# Designing a minibinder against a Planctomycetaceae STAS domain protein

The target is a STAS domain-containing protein from Planctomycetaceae.

Target sequence: MAPTKKPDILTQDGVTIVEFGPTFERISEDSIPAASEALIQAAGGENSKVVIDLSQTQFFGSSFIEALFRGWNKLKTRPDAAFVLCGLTDYCREVLEVTNLNRLWPTYPDRATAINALAKPT

Starting binder sequence: SDDDEEEELIRLLIAFLRLVERFIEIFDDNIDELIEVYEPMPENSDNPRVNRALERVLRKLRRKRNR

This is the structural model for those sequences.
Amino acid sequence: MAPTKKPDILTQDGVTIVEFGPTFERISEDSIPAASEALIQAAGGENSKVVIDLSQTQFFGSSFIEALFRGWNKLKTRPDAAFVLCGLTDYCREVLEVTNLNRLWPTYPDRATAINALAKPT
Amino acid sequence: SDDDEEEELIRLLIAFLRLVERFIEIFDDNIDELIEVYEPMPENSDNPRVNRALERVLRKLRRKRNR
């Protein structure tokens, strides 16, 4: 039962969740192909609402930011699209603030809050 | 330390700005968004390396938008 080297893609309440598990504590260059593939797959999947769960991630760099843009670009042309982050540690939150990209992608404290914000009440 | 973390964050910002400048075609669908994100930032930065990188990327983004 070793942790996978691929992010998990889950569905809950009409929202796609991309979960970066414990093997993504540091998203280094060798992790980018798997991260990018997962983000692209999620953006093209069943749901137009995507939550990116980074609660187990302590570090990422500019290549991961590029991967986020690639996933966002695939998603953002769809009706009612949403691309949000959750669970950011202090460092990862500062990365988004320093790059000013927190103006582009909403962030939430945890997965449950993000899902509730994106799910359509009926 | 706080000084080491701040320097690492500045290096990350510069690396991303240089990536956008060098590989602008990757960001063809983000031209307007990136201009809006980065146009206000020179007023908030005293770092000459950051300001130079911002100036270069904004010039290239604006040229791309005007084509």

Every structure and outcome here comes from computation, and none has been confirmed by experiment.

## The binder's central loop and first helix

Q: Would we expect the binder mutation Phe27Tyr to bind the target less well than the starting design?

A: Yes, far weaker binding is predicted. The binder's Phe27, in the loop after helix 1, rests against target Phe69. Tyrosine adds a hydroxyl that may be awkward to accommodate there, but the variant has no reliable pose to inspect. The starting design remains the incumbent, the best so far, on which each round builds.

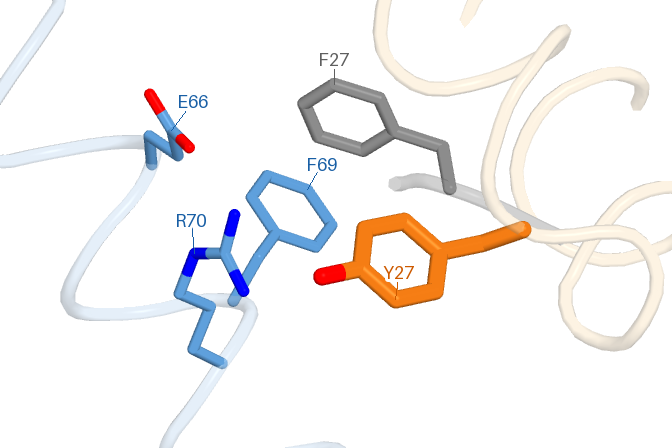
Phe27Tyr, laid onto the earlier design's pose near target Glu66, Phe69 and Arg70, with the old side chain gray, the new one orange and target residues blue. These views use one predicted model apiece and draw its polar contacts as dashes; a bond that most other predictions lack is treated as absent in the text.

Q: Which way, if any, does Leu13Met/Phe16Leu move predicted binding?

A: Sharply downward. On helix 1, Leu13 lies against target Val98 and Thr99, while Phe16 covers target Ser62, Ile65 and Phe69. The replacements are still hydrophobic, so shape may matter, but the model cannot place this variant with confidence and neither mutation can be singled out.

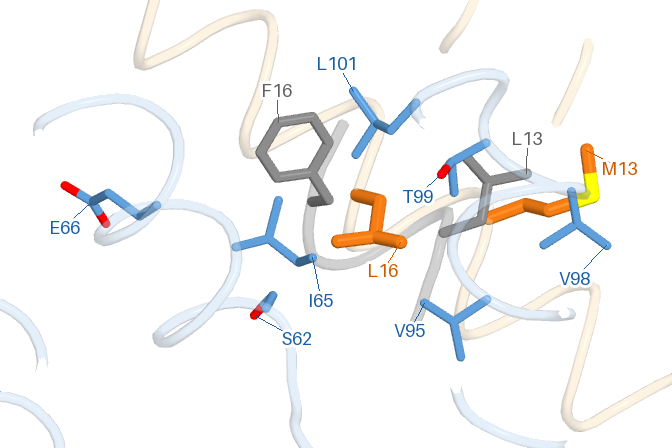
Leu13Met/Phe16Leu with target Ser62, Ile65, Val98 and Thr99.

Q: After Leu9Thr, does predicted binding go down?

A: Yes, a long way. Leu9, on helix 1, nestles among target Tyr91, Glu94, Val95 and Val98. Threonine is shorter, more polar and less suited to a helix, so it probably fills this site poorly. No dependable pose emerges.

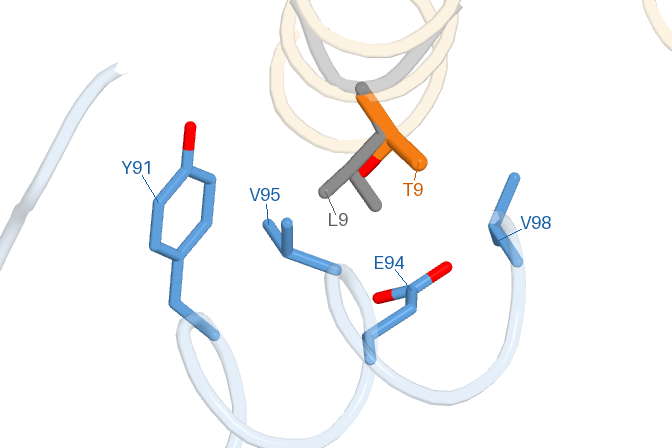
Leu9Thr with target Tyr91, Glu94, Val95 and Val98.

Q: Should we anticipate that Glu5Leu/Met41Val binds less well than the incumbent?

A: Yes, much weaker binding is anticipated. Leucine at position 5, on helix 1, keeps the contact with target Tyr91 and removes a negative charge near target Glu94, which ought to help. But valine at loop position 41 only grazes target Asn100, where methionine lies snugly, and binder Leu13 loses target Val98. These losses may outweigh the relief, even with new contacts from binder Glu33 to target Trp72 and Lys76.

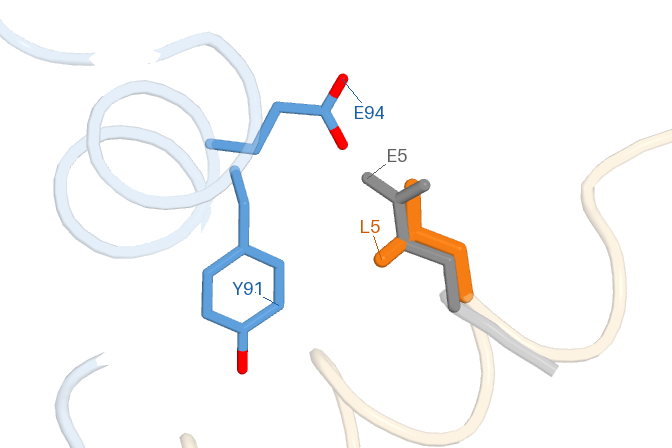
Glu5Leu with target Tyr91 and Glu94.

Q: In what direction, if any, does Leu12Ile/Asn51Ser shift predicted binding?

A: Upward, and this becomes the incumbent. Isoleucine at position 12, on helix 1, keeps leucine's contacts with target Gly61 and Val95 and adds target Phe59. Position 51, on helix 3, has no lasting target contact either way. A better fit for the branched isoleucine is plausible, though the two mutations are not tested apart.

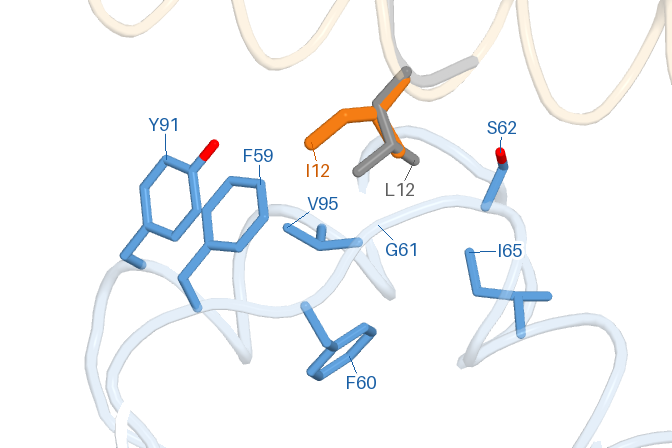
Leu12Ile with target Phe59, Gly61, Val95 and Tyr91.

## The second helix opposite target Lys76

Q: With Ile26His/Glu33Asp, does predicted binding fall?

A: Yes, steeply. The binder's loop residue Ile26 leans on target Glu66, whereas histidine merely brushes Glu66 and Arg70. On helix 2, the shorter Asp33 keeps the salt bridge to target Lys76 but trades contact with target Trp72 for Leu104. Binder Ile12 also loses target Phe59. Keeping the charge pair is apparently not enough.

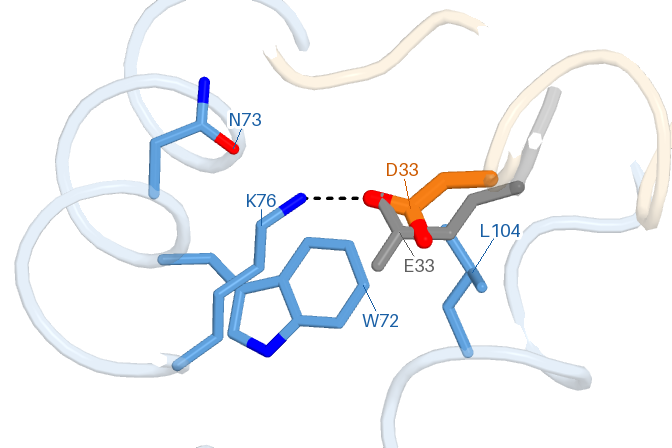
Glu33Asp with target Trp72, Lys76 and Leu104.

Q: Would we expect Ile12Lys/Glu33Lys to bind less well than the incumbent?

A: Yes, far less well by prediction, and no trustworthy pose is found. One lysine brings charge to the largely nonpolar site at target Phe59, Gly61 and Val95. The other replaces the partner of target Lys76 with a like charge. Either could be enough.

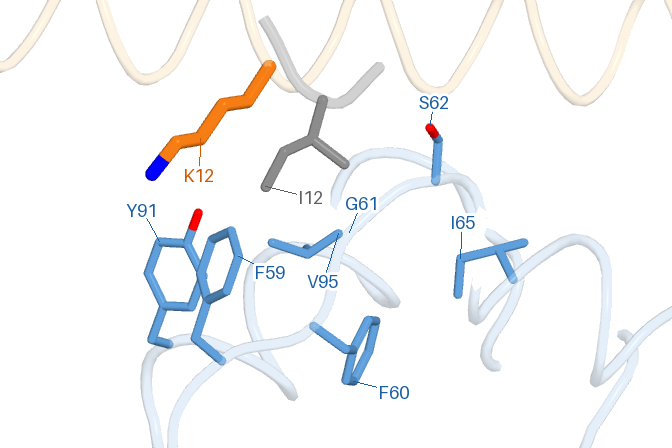
Ile12Lys with target Phe59, Gly61 and Val95.

Q: Where does Leu13Asp/Glu33Ile take predicted binding?

A: Far downward, again without a credible pose. Aspartate puts a charge where leucine meets target Val98 and Thr99, and isoleucine cannot form a salt bridge with target Lys76. Both look like chemical mismatches, but we cannot divide the blame.

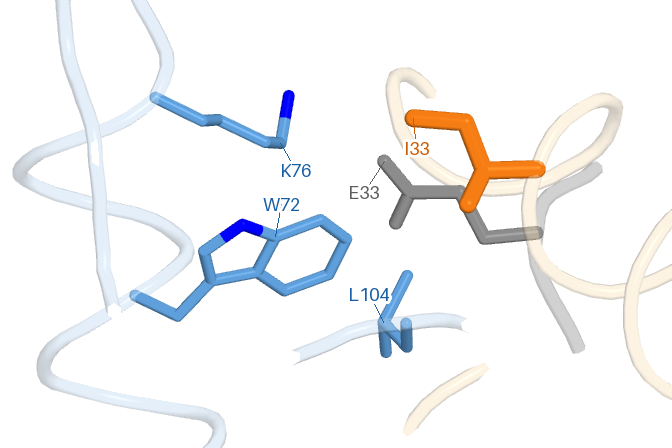
Glu33Ile with target Trp72, Lys76 and Leu104.

## Around target Glu66 and Arg103

Q: After Leu19Phe, is predicted binding lower?

A: Yes, it is lower. Both side chains lie against target Glu66 from helix 1. With the ring, binder Ile12 loses target Phe59 and Gly61, while binder Phe16 and Glu33 gain target Leu101 and Leu104. In this setting, the extra bulk may shift the helix without earning a new partner of its own.

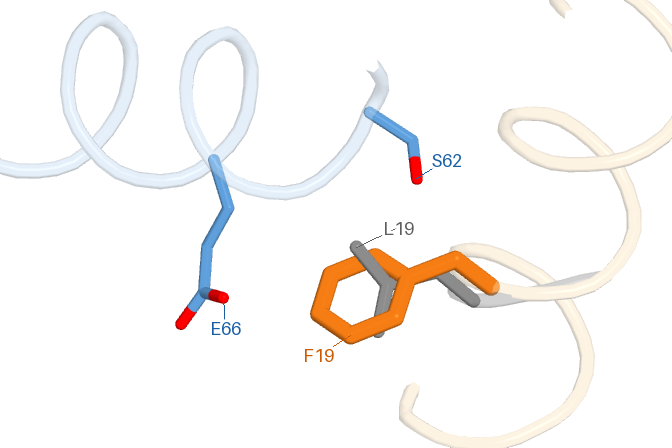
Leu19Phe with target Ser62 and Glu66.

Q: Should Phe23Lys be expected to bind less well than the incumbent?

A: No, better binding is expected, and it takes over as incumbent. Phe23, in the loop, has no persistent target contact, whereas lysine forms a salt bridge with target Glu66. That charge pair is the likely benefit. Binder Ile26 gives up Glu66, and binder Phe16 and Glu33 pick up target Leu101 and Leu104.

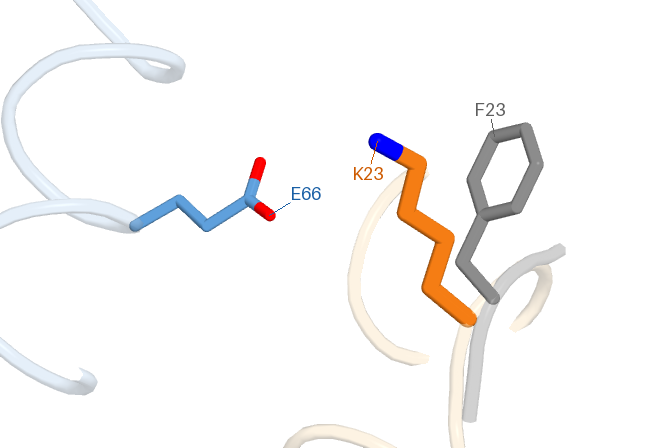
Phe23Lys with target Glu66.

Q: Which way, if any, does Lys23Tyr move predicted binding?

A: Strongly downward. The salt bridge to target Glu66 disappears, and tyrosine, like the original phenylalanine, finds no steady partner. This supports the idea that the positive charge is what makes the position useful.

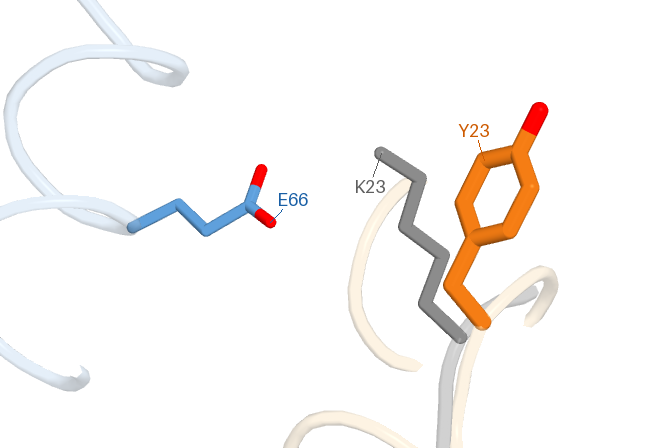
Lys23Tyr with target Glu66.

Q: Does Glu36Gln bring predicted binding down?

A: No, it stays about level, and the incumbent is kept. Glu36, on helix 2, makes only glancing contact with target Arg103, and glutamine has no regular contact at all. So marginal a charge seems to contribute little.

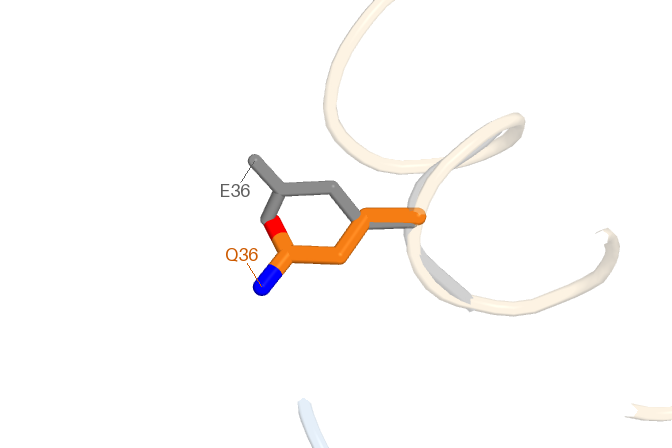
Glu36Gln, with no target residue close enough to be drawn.

## The face of the first helix

Q: Would we anticipate weaker binding from Leu13Arg than from the incumbent?

A: Yes, much weaker binding is predicted. Leucine sits against target Thr99, while arginine only skims target Val98. Farther away, binder Asp29 and Asn30 lose their hydrogen bonds to target Lys76 and Asn73, and binder Lys23 comes near the like charge of target Arg70. A long, charged side chain here seems to unsettle the wider interface.

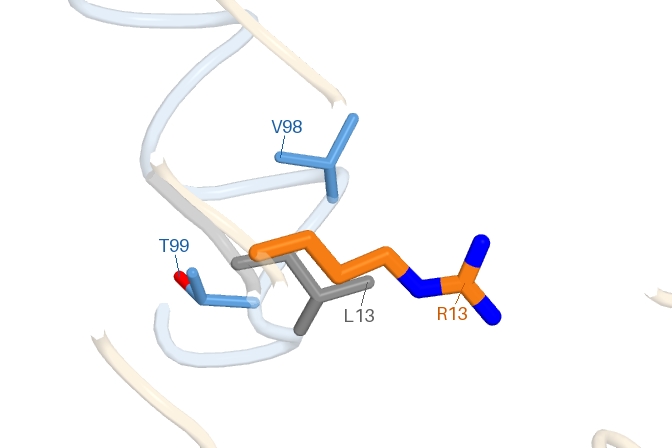
Leu13Arg with target Val98 and Thr99.

Q: In what direction, if any, does Glu5Asn/Leu9Ile/Phe16Met move predicted binding?

A: A long way down. Asn5 keeps target Tyr91 and removes the repulsion with target Glu94, and Ile9 retains all of leucine's partners. Met16 holds target Ile65, Phe69 and Leu101 but loses Ser62, while binder Tyr38 stops nestling against target Thr99. Losing the ring at 16 is a reasonable suspect, but three simultaneous mutations leave the cause open.

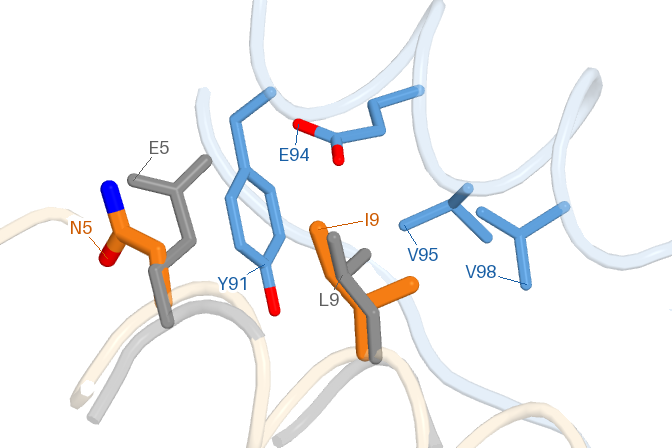
Glu5Asn/Leu9Ile with target Tyr91, Glu94, Val95 and Val98.

Q: After Phe16Tyr, does predicted binding drop?

A: Yes, heavily. Tyrosine keeps target Ile65 and Leu101 and gains Thr99, but loses Ser62 and Phe69. Helix 2 also lets go in places: binder Leu34 loses target Phe69, and binder Glu33 and Val37 lose target Leu104. The added hydroxyl probably fits badly in this mostly hydrophobic site, so an aromatic ring alone does not suffice.

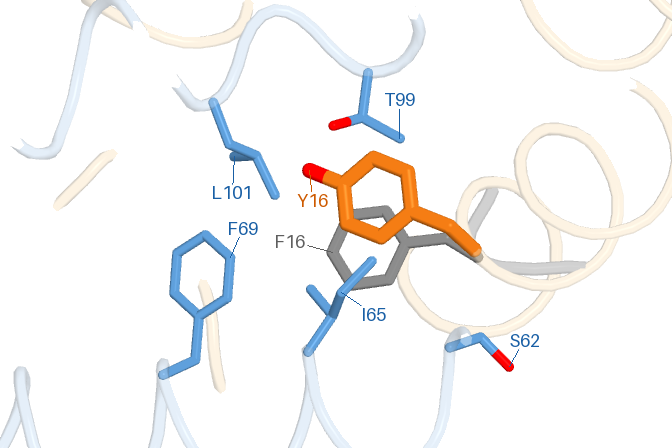
Phe16Tyr with target Ser62, Ile65, Phe69, Thr99 and Leu101.

## Across both helices and the loop

Q: Would we expect Leu19Phe/Ile26Ala/Tyr38Trp to bind less well than the incumbent?

A: No, it is predicted to bind better and becomes the new incumbent. Phe19 now spreads over target Ser62 and Ser63 as well as Glu66. Ala26 gives up isoleucine's contact with target Arg70 and scarcely reaches Glu66, which binder Phe27 now meets. Trp38, on helix 2, keeps the hydrogen bond to the backbone of target Thr99 but not the close packing. Binder Phe16 gains Thr99, and binder Ile12 takes over target Tyr91 from Glu5 and Leu9.

Recall that Leu19Phe alone lowers predicted binding in an earlier round. Its companions, or the Lys23 acquired since, may let the ring settle differently, so the credit belongs to the combination.

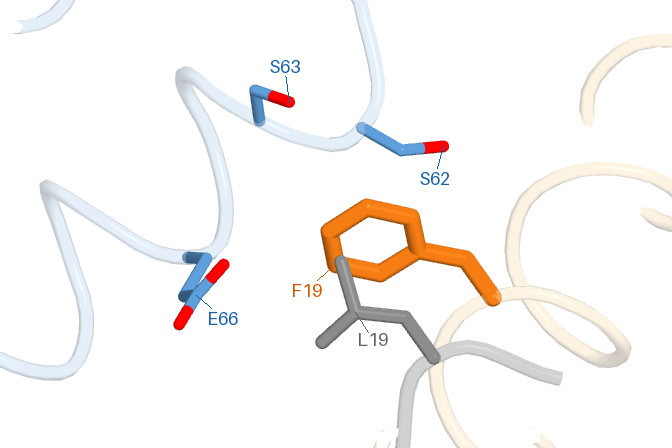
Leu19Phe with target Ser62, Ser63 and Glu66.

Q: Where does Leu13Val/Lys23Ala send predicted binding?

A: Sharply down. The smaller valine still reaches target Val98 and Thr99, but alanine cannot keep the salt bridge to target Glu66. Binder Glu8 also loses its hydrogen bond to target Tyr91, and binder Ile12 trades target Val95 for Phe59. The lost charge pair echoes Lys23Tyr, although valine may share the blame.

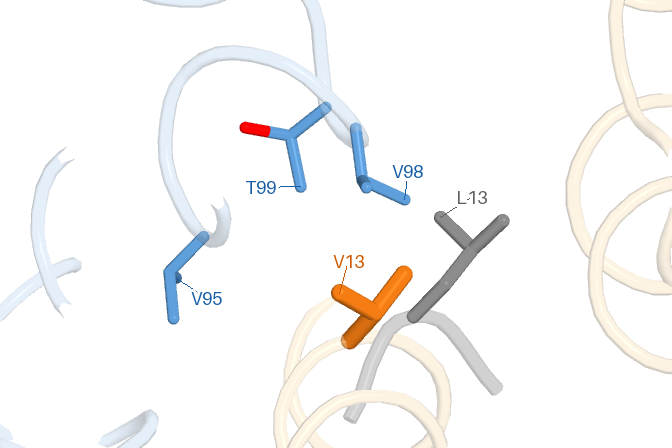
Leu13Val with target Val95, Val98 and Thr99.

Q: With Leu9Ile/Arg22Glu/Phe27Tyr, does predicted binding go down?

A: Yes, it does. Ile9 adds target Tyr91 to its contacts with Glu94 and Val98, and position 22, at the end of helix 1, has no steady partner before or after. Tyr27 keeps target Phe69 but loses Glu66, and binder Phe19 loses target Ser63. Given its earlier showing alone, Phe27Tyr is a likely contributor, though this round does not isolate it.

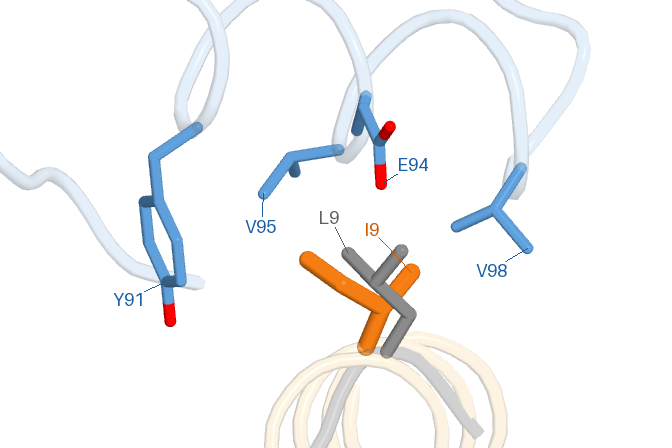
Leu9Ile with target Tyr91, Glu94, Val95 and Val98.

## The complete interface

The best design overall carries Leu12Ile/Leu19Phe/Phe23Lys/Ile26Ala/Tyr38Trp/Asn51Ser. It is predicted to bind far better than the starting design, with a confidently modelled interface.

Final binder sequence: SDDDEEEELIRILIAFLRFVERKIEAFDDNIDELIEVWEPMPENSDNPRVSRALERVLRKLRRKRNR

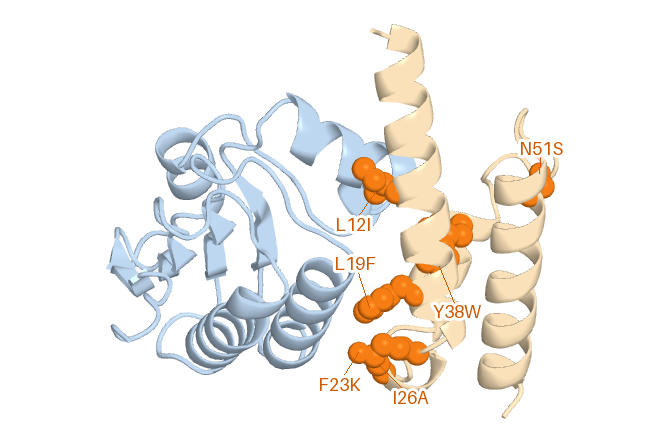
The whole final complex, with the target pale blue, the binder pale orange and side chains that differ from the start shown as orange spheres.

So what does this target want? The predictions favor a hydrophobic stripe along the binder's first helix: Leu9 against target Glu94 and Val98, Ile12 against Tyr91 and Val95, Leu13 against Val98 and Thr99, and Phe16 against Ser62, Ile65, Thr99 and Leu101. Binder Phe27 and Leu34 add hydrophobic cover for target Phe69. Phenylalanine at 19 is favored only in the design that also has Lys23, Ala26 and Trp38.

Around this core, the predictions favor complementary charges: lysine at 23 for target Glu66 and, less certainly because it is never mutated alone, glutamate at 33 for target Lys76. The model also retains hydrogen bonds from binder Glu8, Asp29, Asn30, Val37 and Trp38 to target Tyr91, Lys76, Asn73, Asn100 and Thr99, respectively. The charge at binder position 36 appears dispensable.

The predictions argue against polar or charged side chains in the hydrophobic stripe, against tyrosine in place of phenylalanine at 16 or 27, and against giving up the positive charge at 23.